# Minibinder contacts with a FixJ family response regulator

The target is a FixJ family two-component response regulator from Povalibacter.

Target sequence: MADRGRIVIVEDDPGLNQAVLRLLQAAGFEAVGFDTATAALADQSARKTACLVVDVHLADMTGYEFLHRLSLAGPLPPVIIVTAHDNASSRRQAQSIGAAEYLTKPFPGRLLVDAVKRIVTESSAKS

Starting binder sequence: SLEVEELKDEFLDLFLKFSKKISAYGETKDVEEAVKKSVDLARKVMNTDSEKKVQKYLNDLKEVVKDFYKKQNQ

A model of the two together, with the target as the first chain:
């Protein structure tokens, strides 16, 4: 079955944003990217996604600040955290929000695809 | 197997690097063609467990990359 869940990516590096979009499209997912946390918050689609992929270090705010603001409007969808700077504070924040996966850059594309597939499959099984 | 998985990782690594780099060239017909070919190959890689096929698709991706840069130098 072609996966019907829409994946949302929030990533301010335009090249990586496009590359991840293309990777997920190749894996059979519909995906949409936002260059800023502010744009993602305004669009509401980040709350309606099957899986939300968020870079910790965004130009306008941290990915964790973005997720906090998003959570004020309702429960978070499953979240994959992506970071170039893995540290204890970042891991504690990822655990605090209940992130489904935590990836450090540079990450193997297959790890991202596998994580998204598992998350989407788990959502379908629960519905 | 580990051999197929390693080839798939090599493919996806090249795919991500190329996809990231090609974004700097704008939205030209050459970019659109290369993107379409590379995404199609990635889909094929993810839908097979054949080492031989994955190796072929990896070689095909290398040709897509080479052909793209050749066109940019003309």

Every structure, and every gain, loss or lack of change in binding, is computed rather than measured.

## The binding face of the first helix

Trial 1 makes L12K and I22L in the starting design, the first parent, and predicted affinity is far lower. In the parent, binder L12 rests against target G109 and R110, while I22 only grazes target R22. The variant has no reliable placement on the target. A lysine beside R110 plausibly trades nonpolar packing for charge repulsion, although the two edits cannot be separated.

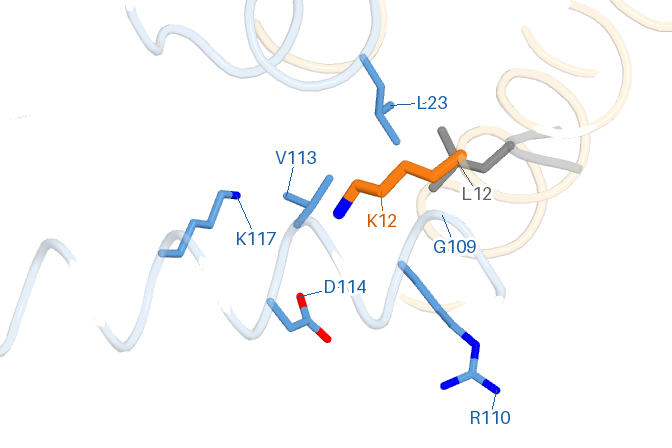
L12K is shown near target G109, R110 and V113, with the old side chain gray, the new one orange and target residues blue. In every panel, a dashed line is a polar contact in that particular model; the discussion ignores those that don't recur across predictions.

Trial 2, F15Y with K20T, is predicted to bind much worse. Binder F15 lies against target R22 and L23, and K20 forms a salt bridge with target D13 while touching G15. The variant's binding position is uncertain. Threonine cannot form that salt bridge, and tyrosine may push a hydroxyl into a nonpolar contact, so either edit could be responsible.

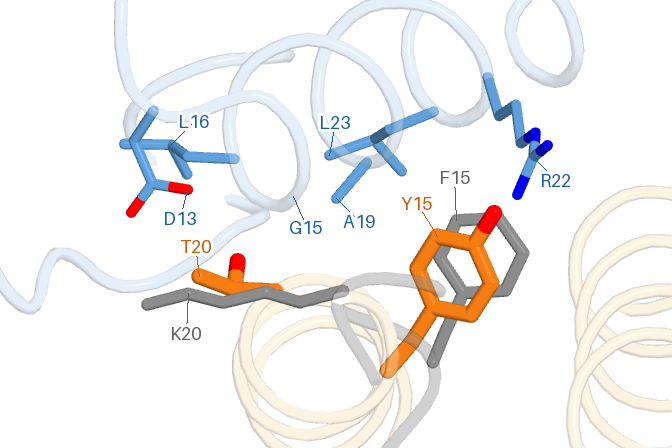
K20T and F15Y are shown with target D13, G15, R22 and L23.

With D9E and R43G in trial 3, computed binding goes down sharply. Binder D9 both packs and pairs its charge with target R110, whereas E9 hardly contacts it. Position 43, on the second helix, only brushes target A26 before and after. The longer acid may fit R110 poorly despite its identical charge, and glycine may also destabilize the binder's helix.

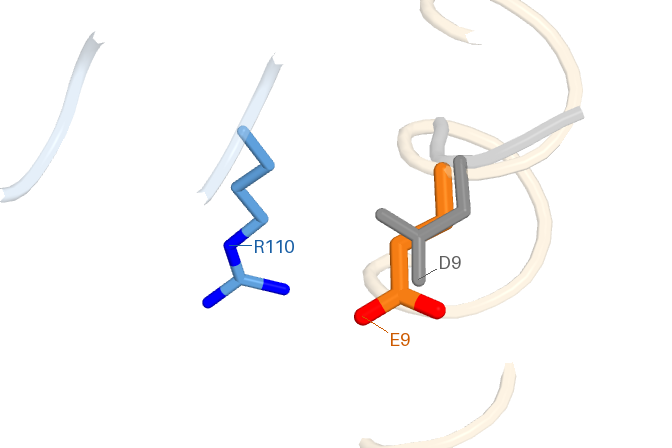
D9E is shown beside target R110.

Trial 4 combines D9M and L16Q, and predicted binding is greatly reduced. The edits remove the acid that pairs with target R110 and put a polar amide where binder L16 meets target A19 and L23. No dependable complex emerges, which may reflect the loss of the charge pair, the hydrophobic contact or both.

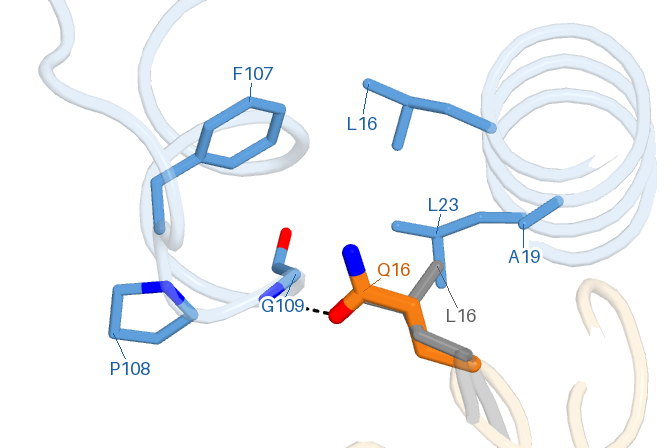
Binder L16Q is shown among target A19, L23 and F107.

In trial 5, D9Y and S23Q are predicted to weaken binding greatly. Binder Y9 lies against target P108 and R110 but makes no salt bridge. Q23 settles against target G15 and Q18, which S23 only skims, and binder L16 gains a contact with target V20. The added packing apparently fails to offset the cost, perhaps that of losing the charge at position 9.

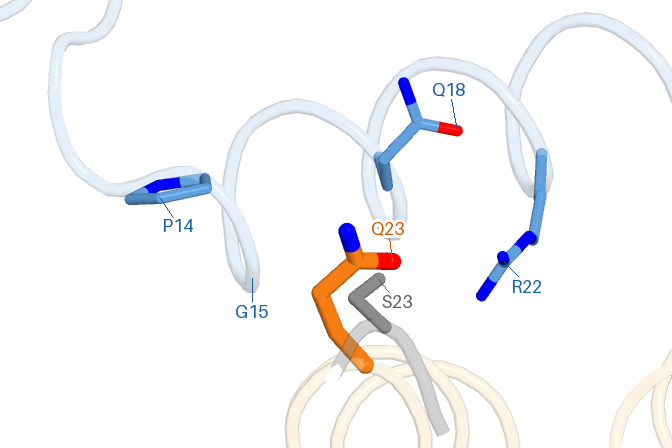
S23Q is shown with target P14, G15, Q18 and R22.

## Along the target helix from P14 to A27

Trial 6 introduces S23V and M46L, and predicted binding is improved. Binder V23 packs against target P14, G15 and Q18, firming up the marginal contacts of serine. At the other end of that target helix, binder L46 keeps the contacts of methionine with A26 and A27. Valine may supply useful nonpolar surface, and leucine may fit the two alanines with less flexibility to lose, but neither edit is tested alone. Both are carried forward in the new parent.

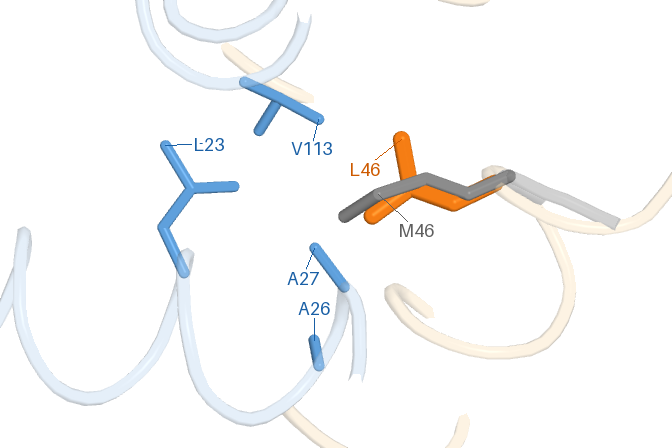
M46L is shown with target L23, A26, A27 and V113.

Predicted affinity is much lower with L12Y and K20Y in trial 7. Binder Y12 still meets target G109 and R110. In this parent, K20 lies along target G15, L16 and A19 without a modelled salt bridge; Y20 keeps the G15 and L16 contacts, drops A19, and both touches and hydrogen-bonds to target D13. Binder V39 also loses contact with target R22, suggesting that the bulky rings shift how the helices sit.

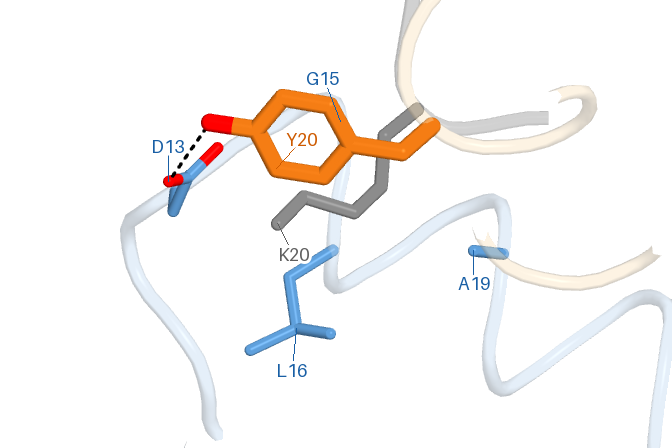
K20Y is shown with target D13, G15, L16 and A19.

Trial 8 pairs S19T with L46Y, and computed binding goes down steeply. Binder T19 touches target A19, as serine does. Y46 retains target A26 and A27 and reaches V113, but binder L16 parts from target L23. One reading is that the larger ring gains a peripheral contact at the expense of a central one, though threonine may contribute too.

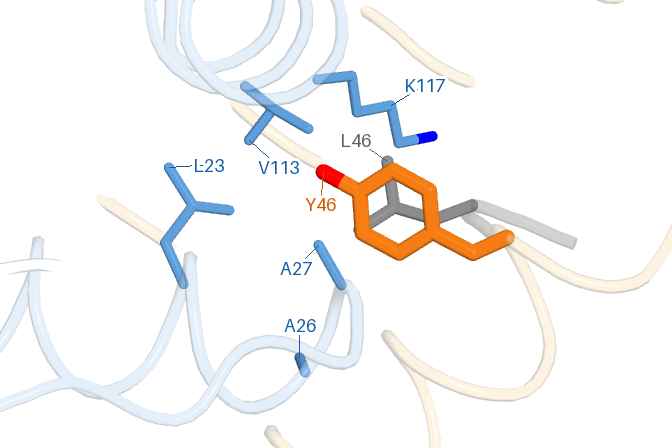
L46Y is shown near target L23, A26, A27 and V113.

The variant in trial 9, carrying L12Q and V39I, is predicted to bind far worse. The parent's L12 contacts target G109 and R110, and its V39 contacts target R22 and A26; the variant cannot be placed with confidence. Glutamine, like lysine earlier, may be too polar for position 12, and the extra carbon of isoleucine may crowd the target helix.

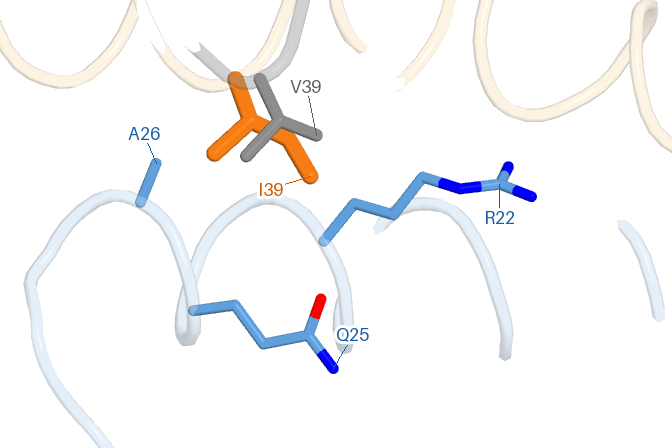
V39I is shown beside target R22, Q25 and A26.

Trial 10 makes K20L and A42L, which are predicted to weaken binding severely. Binder K20 runs along target G15, L16 and A19, while A42 makes only a glancing contact with target A26. The new contacts are too uncertain to interpret. Leucine removes a positive charge near target D13 at position 20 and may need more room than position 42 offers.

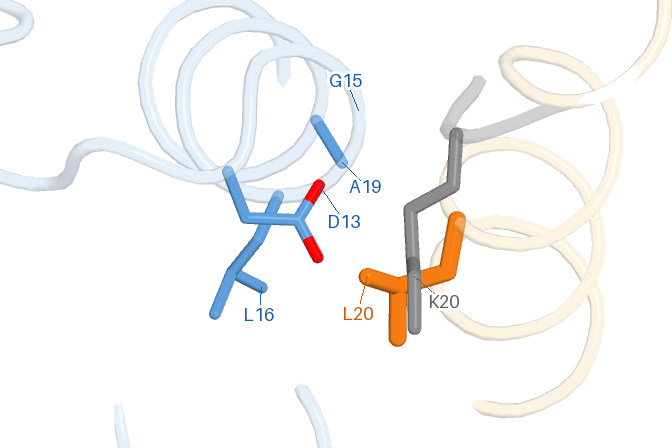
K20L is shown near target D13, G15, L16 and A19.

## Charged target residues and their surroundings

In trial 11, D9W and V35W leave predicted binding much reduced. Binder D9 pairs with target R110 in the parent, and V35 sits against target R22. Tryptophan can stack on arginine, but no credible bound arrangement is found here. The lost salt bridge and the added bulk are both possible causes.

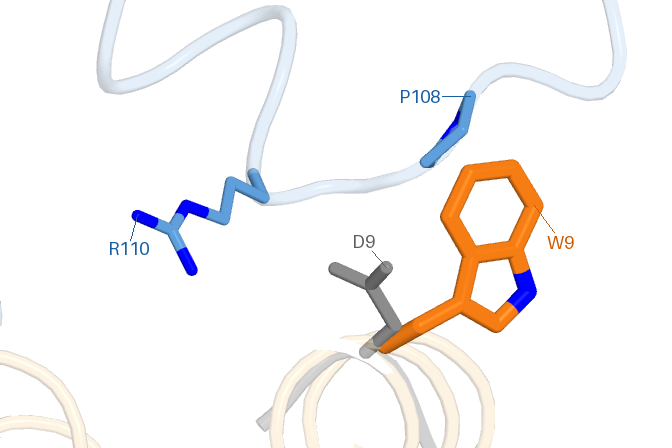
D9W is shown with target P108 and R110.

Trial 12 brings E5D and S19I, and predicted affinity is higher. Binder D5 touches target R110 without the salt bridge that E5 makes. I19 covers target Q18 as well as A19, while binder K20 loses its contact with target L16. Broader nonpolar packing at position 19 is a plausible source of the gain, since neither serine nor threonine packs against Q18, but the effect of E5D is not separated out. The variant becomes the parent, with both edits kept.

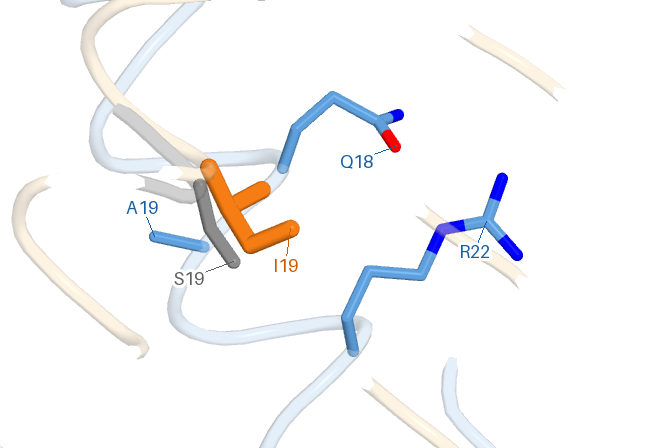
S19I is shown with target Q18, A19 and R22.

With K20R and V23A in trial 13, predicted binding is essentially unchanged. The current parent's K20 forms a salt bridge with target D13 and touches G15; R20 does both and adds target L16. Binder A23 only grazes target G15, giving up the packing of valine against G15 and Q18. The edits may offset each other, or each may matter little. The parent is retained.

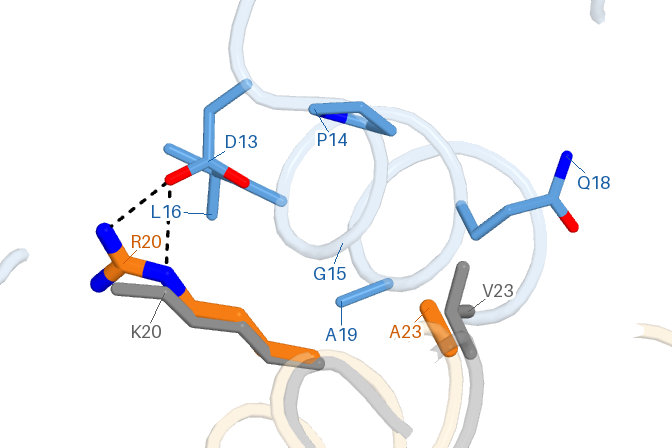
K20R and V23A are shown with target D13, G15, L16 and Q18.

## The nonpolar surface around target L23

Trial 14, D9A with L16Q, is predicted to bind much worse. Binder A9 makes no stable contact, so the salt bridge to target R110 is gone. Q16 hydrogen-bonds to the backbone of target G109 instead of packing against A19 and L23, and binder L12 loses its own contact with G109. The hydrogen bond seems a poor exchange for the charge pair and the hydrophobic packing.

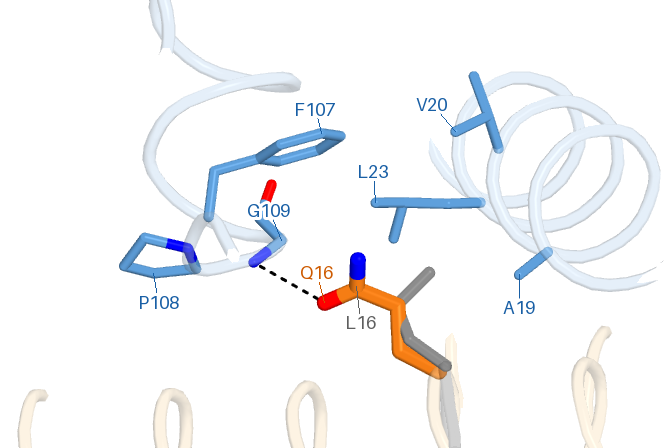
Binder L16Q is shown with target A19, L23, F107 and G109.

Computed binding goes down with D9W and L16M in trial 15. Binder W9 spreads over target P108, R110 and L111 but forms no salt bridge, and binder D5 no longer touches R110. M16 keeps target A19 and L23 and adds F107. As with Y9 earlier, wider contact accompanies a poorer prediction, which suggests that charge matters more than surface area at position 9. A cost from methionine remains possible.

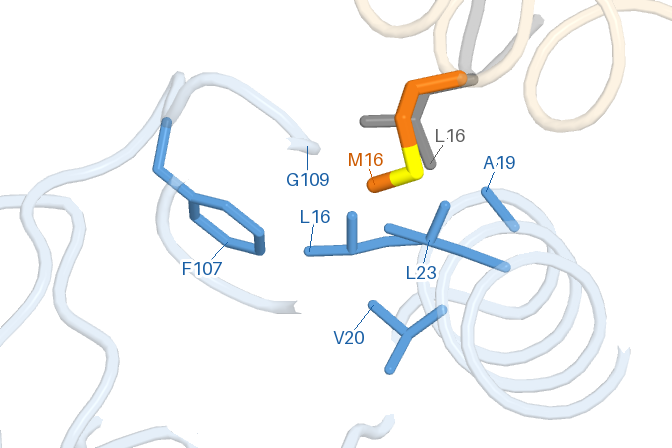
Binder L16M is shown among target A19, V20, L23 and F107.

Trial 16 restores two starting residues through I19S and L46M, and predicted affinity is far lower. Binder S19 keeps target A19 but loses Q18. M46 touches target V113 in addition to A26 and A27, and binder K20 regains target L16. The result supports the value of I19 and L46 as a pair, perhaps through a closer fit to the target helix, without showing how much each contributes.

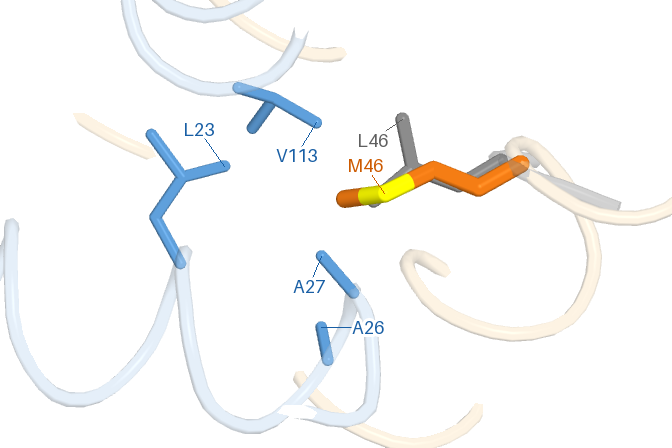
L46M is shown beside target L23, A26, A27 and V113.

## The whole interface

The best design is the variant from trial 12, which carries E5D, S19I, S23V and M46L. It is predicted to bind far better than the starting design, and its interface is modelled with confidence.

Final binder sequence: SLEVDELKDEFLDLFLKFIKKIVAYGETKDVEEAVKKSVDLARKVLNTDSEKKVQKYLNDLKEVVKDFYKKQNQ

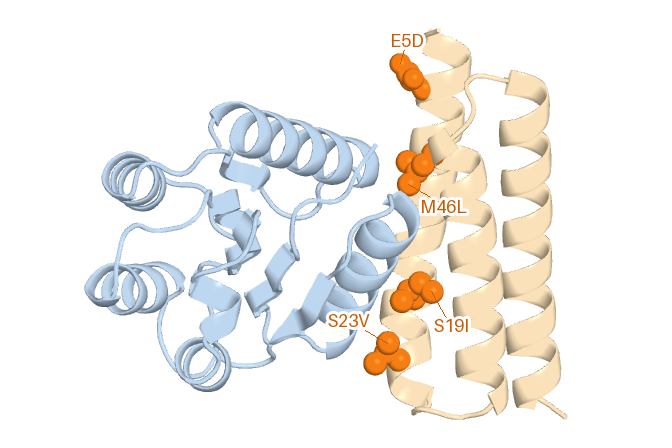
The final complex is shown with the target pale blue, the binder pale orange and the side chains that differ from the start as orange spheres.

The predictions favor a nonpolar binder face flanked by complementary charges, although paired edits make each positional preference an inference. On the first helix, L12 covers target G109 and R110, F15 meets target R22 and L23, and binder L16 sits on target A19 and L23. Branched aliphatic residues at 19 and 23 extend this face toward target Q18 and G15, though alanine at 23 is tolerated alongside R20. On the second helix, the medium-sized V35, V39 and L46 cover target R22, A26 and A27, with binder R43 also resting on A26.

At the flanks, the predictions favor aspartate at position 9, facing target R110, and lysine or arginine at 20, facing target D13. Position 5 can do without its salt bridge. They disfavor designs that replace D9, even with glutamate, put polar residues at 12 or 16, or remove the charge at 20. Every variant that introduces tyrosine or tryptophan is predicted to bind worse, even where the ring reaches more of the target.